# Mutating a nanobody against ribosomal protein uL16c

The target was large ribosomal subunit protein uL16c from Barbarea verna: MLSPKRTRFRKQHRGRLKGISSRGNRICFGRYALQTLEPAWITSRQIEAGRRAMTRNVRRGGKIWVRIFPDKPVTVRPAETRMGSGKGSPEYWVAVVKPGKILYEMGGVPENIARKAISIAASKMPIKTQFIISE

The starting nanobody, numbered sequentially along its chain, was: QVQLQESGGGLVQPGGSLRLSCAASGSIAGIDFVGWYRQAPGKQREPVAISNSRGGTIYAEPVKGRFTISRDNAQNKVYLQMNSLKPEDTAVYYCWLFDSRTAENSWGQGTQVTVSS

Predicted structure:
């Protein structure tokens, strides 16, 4: 009987969240990034809105990396309307972020294009953020 | 509920320095985030510098290299060393705590910093 490969699965789990970690505070892929300055729950809709804003404003040759994943379900259960069967389904999904978290990265475009695209993505976020440049 | 009191604000010339202090009424050692916000006239309150419980720091880009946050868990104090001050640093500076377990913010009353010749 083969033994389980728990260590490999645990490493694959962390690799599945590539670029998102408790220390995802540094630019890893691109030249430019959007960084949080406040803690928050960021919804999947907000993440997608930011991604779309950047995609619409990046030109050919530009690349976008999304550094967060909304892996936390949020459920809302009406207090008086459930007949005691089952739990409520997730209403939406969120990414839990801490100050300093990189939300998005962008590369392959001039700084003025990146700054404009990232500023629009920032406007979709529920918290204060800042534009940063890779050292 | 932790009470926060800022001190060390005042009038300073451009290029000068100030050190802000924030005294907490209770332990800050277990608090996930402590920091400083500022609010200039007619503007929204914005984060300036944040420190986590493990010594990590994050700074708003306009203050990087000029401001240094530190915390003294034994004395329950948070500091902001502000060097090379500019007129655009003029604001009310607020001490802030965030307990991520409860999602609660605690705010001080603010201290005025004015950078003017």
């Amino acid at each position: 009987m083969l033994s389980p490969k728990r260590t490999r699965f645990r490493k694959q789990h962390r690799g599945r969240l590539k670029g998102i970690s408790s220390r995802g505070n540094r630019i890893c892929f691109g030249r430019y990034a959007l960084q949080t300055l406040e803690p928050a729950w960021i919804t999947s809709r907000q993440i997608e809105a930011g991604r779309r804003a950047m995609t619409r404003n990046v030109r050919r040759g530009g690349k976008i990396w999304v550094r967060i994943f909304p892996d936390k379900p949020v459920t809302v259960r009406p207090a008086e309307t459930r007949m005691g069967s089952g739990k409520g389904s997730p209403e939406y999904w969120v990414a839990v972020v801490k100050p300093g978290k990189i939300l998005y990265e962008m590369g392959g475009v001039p700084e003025n294009i990146a700054r404009k695209a990232i500023s629009i993505a920032a406007s979709k976020m529920p918290i204060k953020t800042q534009f940063i440049i890779s050292e | 509920q932790v009470q926060l009191q800022e001190s060390g604000g005042g009038l300073v010339q451009p290029g000068g320095s100030l050190r802000l202090s924030c005294a907490a009424s209770g332990s800050i050692a277990g608090i996930d985030f402590v920091g400083w916000y500022r609010q200039a006239p007619g503007k929204q309150r914005e984060p300036v510098a944040i420190s986590n419980s493990r010594g990590g720091t994050i700074y708003a880009e306009p203050v990087k290299g000029r401001f240094t946050i530190s915390r003294d868990n034994a004395q329950n104090k948070v500091y902001l060393q502000m060097n090379s001050l500019k007129p655009e640093d003029t604001a009310v500076y607020y001490c802030w705590l965030f307990d991520s377990r409860t999602a609660e913010n605690s705010w001080g009353q603010g201290t005025q910093v004015t950078v003017s010749s």

No measurements enter this account; every structure and every effect on binding was predicted.

## Y to F at position 59 and F to Y at position 98

As a result of Y to F at position 59 and F to Y at position 98, predicted affinity was gained. In CDR2, position 59 lost a hydroxyl but kept its backbone hydrogen bond to target Q130. In CDR3, position 98 acquired a hydroxyl and still rested against target P39. These unchanged contacts did not explain the gain. The double mutant became the parent.

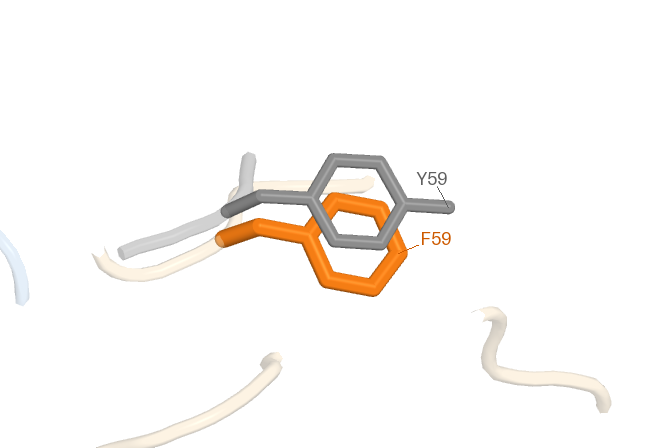
Y to F at position 59 is shown with the old side chain gray and the new orange; target residues, elsewhere blue, are too distant to appear. The close-ups each come from a single predicted structure, whose polar contacts are dashed; the discussion ignores those that don't recur across predictions.

## F to P at position 33

The mutant with F to P at position 33 was set against the parent, and its predicted binding was far inferior. F33, in CDR1, had touched target P39, K98 and P99, whereas the mutant could not be placed reliably. Proline probably removed much of that packing and may have distorted the loop. The parent was retained.

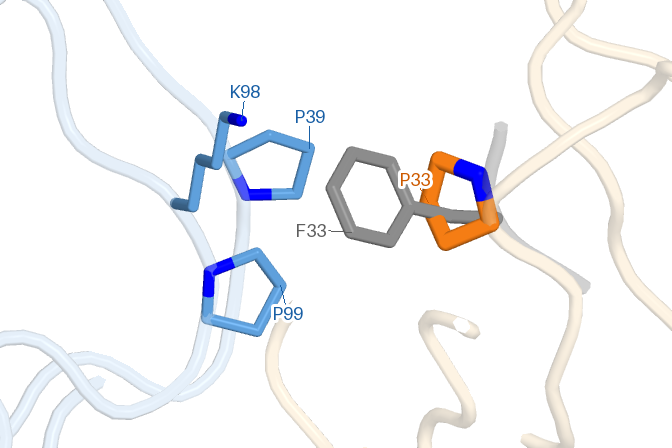
F to P at position 33 is overlaid on the parent's pose beside target P39, K98 and P99.

## F to Y at position 33 and W to D at position 96

Introducing F to Y at position 33 and W to D at position 96 lowered the modelled affinity. Y33 still met target P39 and P99 but lost K98. In CDR3, W96 had lain against target P39, while the small, charged D96 found no stable partner. Either loss could have mattered, and both mutations were discarded.

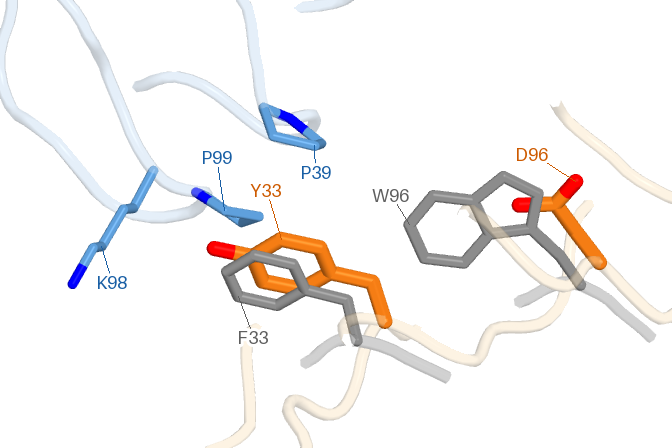
F to Y at position 33 and W to D at position 96 appear with target P39, K98 and P99.

## I to S at position 58 and Y to I at position 98

With I to S at position 58 and Y to I at position 98, the computed strength of binding shrank. The nanobody adopted a different pose. In CDR2, position 58 left target G100 to hydrogen-bond with K72 and touch V74, while position 98 moved from target P39 to T43 and Q46. The new contacts apparently did not compensate for the old, and the parent stood.

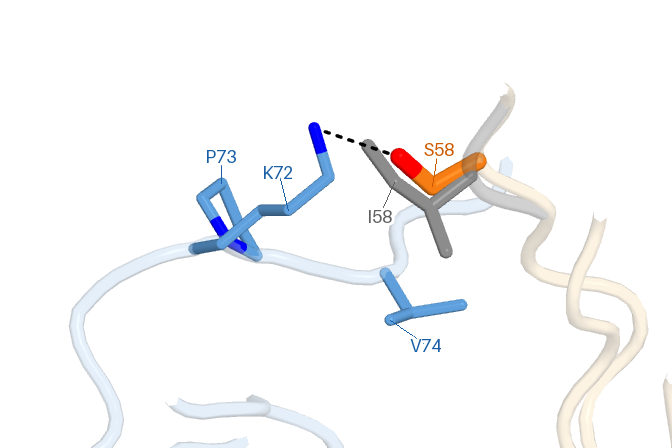
I to S at position 58 appears with target K72, P73 and V74, the parent overlaid on the new pose.

## F to Q at position 59 and W to F at position 96

Computationally, the mutant carrying F to Q at position 59 and W to F at position 96 bound far less favorably than the parent. F59 had made a backbone hydrogen bond to target Q130, and W96 had covered target P39. Reduced aromatic surface may have been responsible, but no dependable pose emerged to show it. Neither mutation was kept.

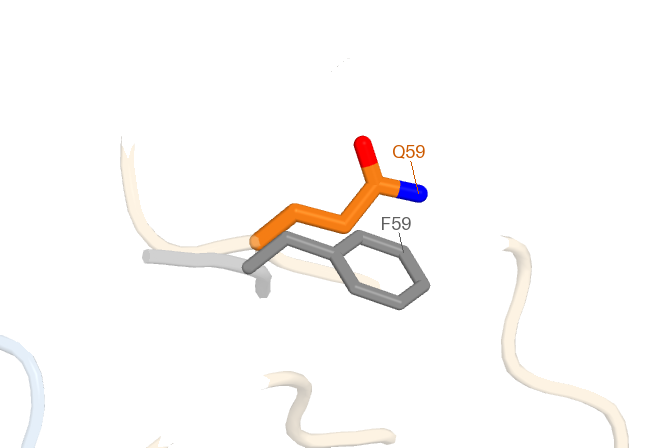
F to Q at position 59 is shown with no target residue in range.

## F to M at position 33

As a result of F to M at position 33, some predicted affinity was lost. M33 reached target K98 and P99 but no longer P39. Hydrophobicity alone thus seemed insufficient: the side chain probably needed to span both target prolines. F33 stayed.

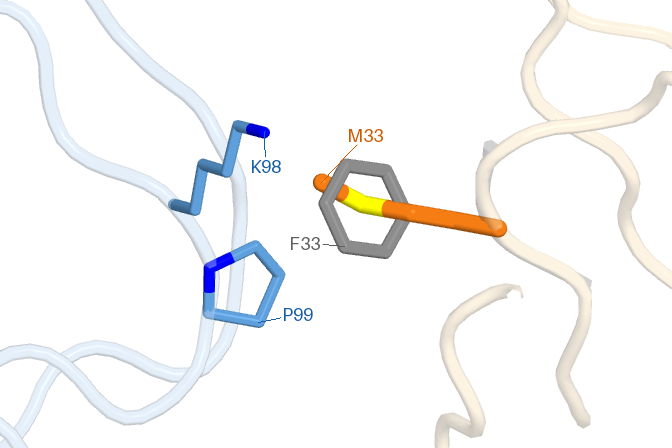
F to M at position 33 appears with target K98 and P99, the parent overlaid on the mutant's pose.

## N to F at position 52 and I to L at position 58

The mutant with N to F at position 52 and I to L at position 58 was set against the parent, and its modelled binding was superior. In CDR2, N52 had lacked a lasting contact, whereas F52 lay against target P99. L58 kept target G100 and added L37 and P99, and the binder's framework P47 gained target E38. Fuller nonpolar coverage around P99 plausibly helped, although neither mutation could be credited alone. This mutant became the parent.

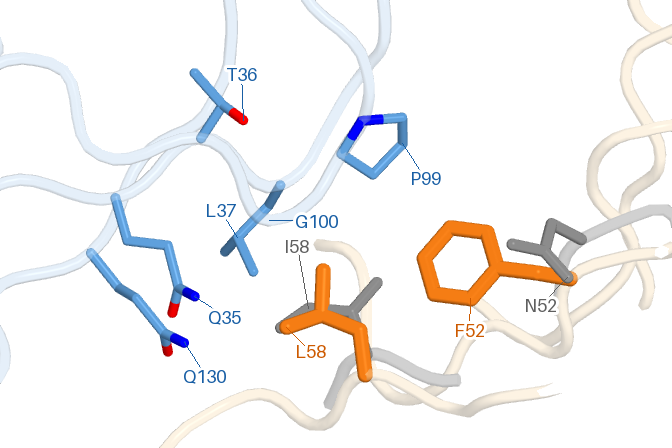
N to F at position 52 and I to L at position 58 appear with target Q35, T36, L37, P99, G100 and Q130.

## F to W at position 33 and F to G at position 59

Introducing F to W at position 33 and F to G at position 59 lowered the expected affinity. W33 retained target P39, K98 and P99, and G59 retained the backbone bond to target Q130, so the contacts offered no explanation. Tryptophan's bulk or glycine's flexibility may have carried a cost. The parent was unchanged.

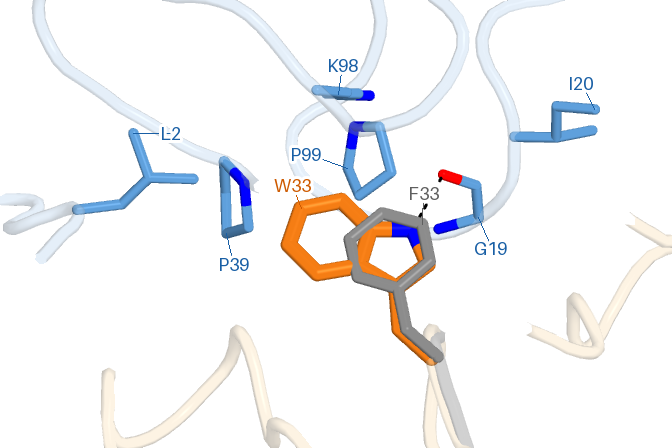
F to W at position 33 appears with target residues including P39, K98 and P99, the parent overlaid on the mutant's pose.

## F to S at position 52 and F to W at position 59

With F to S at position 52 and F to W at position 59, the predicted strength of binding shrank sharply. W59 preserved the backbone bond to target Q130, but S52 touched target G19 instead of P99. Binder I50 also lost P99, and binder F33 exchanged target K98 for L17, K18 and G19. A loosened hold on the P99 loop was a likely cause, and the mutant was dropped.

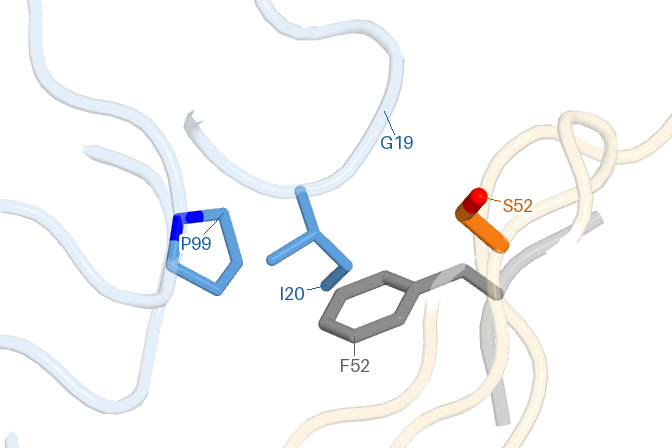
F to S at position 52 is shown with target G19, I20 and P99.

## F to L at positions 52 and 59

Computationally, the mutant carrying F to L at positions 52 and 59 bound much less favorably than the parent. The phenylalanines had supplied packing against target P99 and a backbone bond to target Q130, respectively. Leucine preserved hydrophobicity but not the flat ring; the pose was too uncertain to show where that mattered. Both phenylalanines remained.

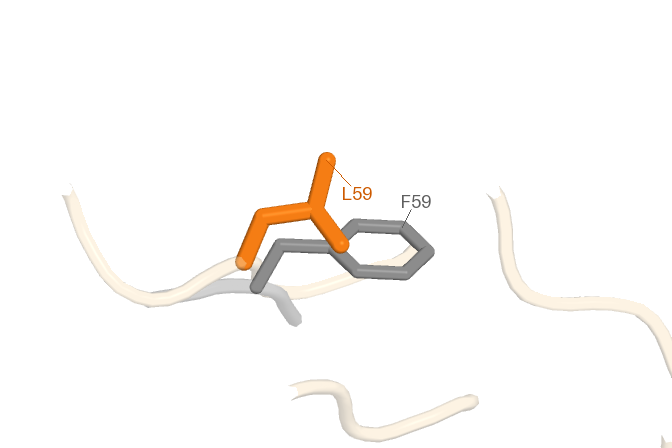
F to L at position 59 is shown without target residues, none being near enough.

## F to N at position 52 and L to E at position 58

As a result of F to N at position 52 and L to E at position 58, predicted affinity was neither clearly gained nor lost. The pose changed, however, and these positions left the patch formed by target L37, P99 and G100. N52 hydrogen-bonded to the backbone of target V74 and touched Y92, while E58 formed a salt bridge with target K72. Polar contacts on another surface apparently made up for the lost packing. The parent was kept.

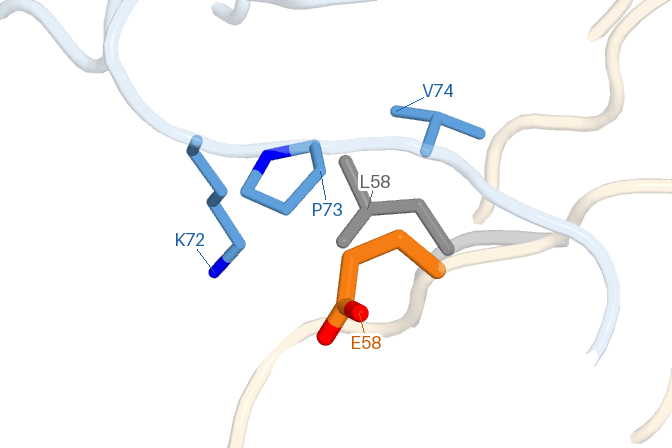
L to E at position 58 appears with target K72, P73 and V74, the parent overlaid on the new pose.

## Y to F at position 98

When the mutant with Y to F at position 98 was set against the parent, its computed binding was far inferior. F98 still met target P39, but binder F33 lost that contact. This single reversion isolated the hydroxyl, which may have helped organize the neighboring side chains, since it showed no hydrogen bond to the target. Y98 was retained.

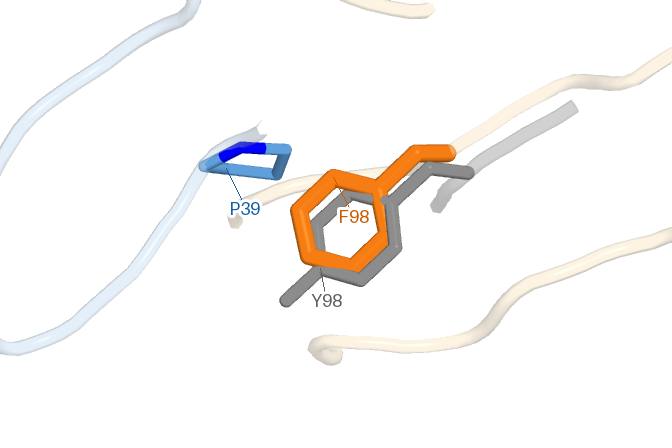
Y to F at position 98 is shown beside target P39.

## F to L at position 33

Introducing F to L at position 33 greatly raised the predicted affinity. L33 held target P39 and P99 while releasing K98, which now formed a salt bridge with binder D32. Binder W96 also regained target P39. Unlike methionine in an earlier parent, leucine spanned both prolines, and its compact shape may have let its neighbors approach. This mutant became the parent.

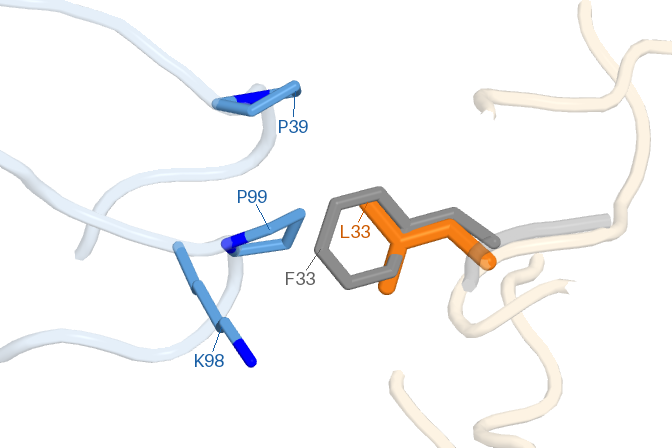
F to L at position 33 is shown with target P39, K98 and P99.

## F to Y at position 52 and W to E at position 96

With F to Y at position 52 and W to E at position 96, the modelled strength of binding shrank greatly. F52 and W96 had rested on target P99 and P39, respectively, but the mutant yielded no trustworthy pose. Added polarity, particularly a charge, probably suited these nonpolar rings poorly, though the two effects were not separated. Both mutations were rejected.

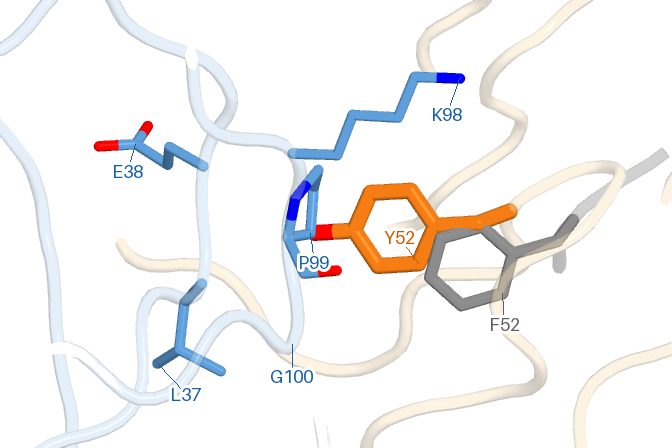
F to Y at position 52 is overlaid on the parent's pose beside target L37, E38, K98, P99 and G100.

## F to Y at position 59

Computationally, the mutant carrying F to Y at position 59 bound comparably to the parent. The backbone bond to target Q130 persisted. Together with the reversion at position 98, this suggested that Y98 had supplied the first mutant's gain. The parent kept F59.

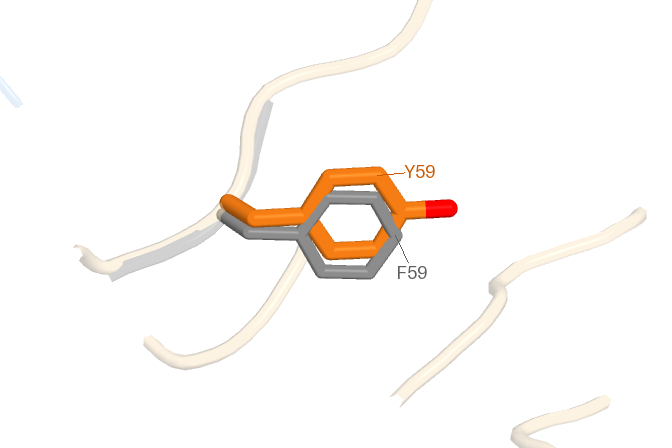
F to Y at position 59 is shown with no target residue close enough to draw.

## The accumulated mutations

The best design carried L33, F52, L58, F59 and Y98. Its interface was confidently modelled, and it was predicted to bind far better than the starting nanobody.

Its sequence was: QVQLQESGGGLVQPGGSLRLSCAASGSIAGIDLVGWYRQAPGKQREPVAISFSRGGTLFAEPVKGRFTISRDNAQNKVYLQMNSLKPEDTAVYYCWLYDSRTAENSWGQGTQVTVSS

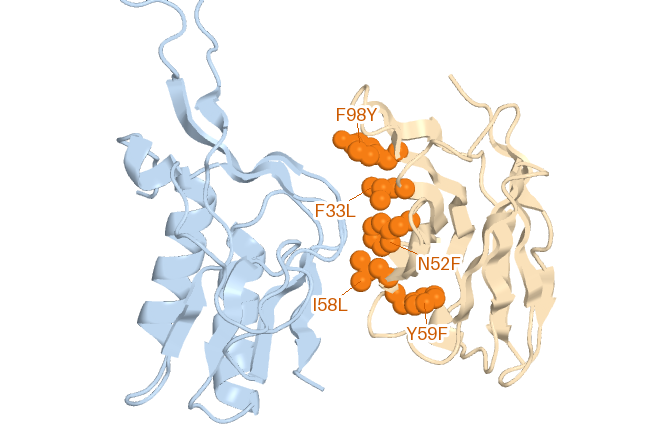
The final complex shows the target in pale blue, the binder in pale orange and the mutated side chains as orange spheres.

The predictions favored nonpolar coverage of two target prolines. Binder W96 and Y98 met P39, binder I50, F52 and L58 surrounded P99, and L33 bridged the two. Polar contacts completed the site: binder D32 paired with target K98, and framework Y37 and Q44 hydrogen-bonded to target E38 and K128. Binder F59 and E61 made backbone bonds to target Q130.

In this pose, the predictions preferred leucine at position 33, tyrosine at 98, tryptophan at 96, and phenylalanine at 52 together with leucine at 58, while accepting either phenylalanine or tyrosine at 59. They disfavored proline or methionine at 33 and loss of the hydroxyl at 98. On the weaker evidence of double mutants, they also argued against acidic residues at 96, serine at 52 or 58, and the other replacements tried at 59.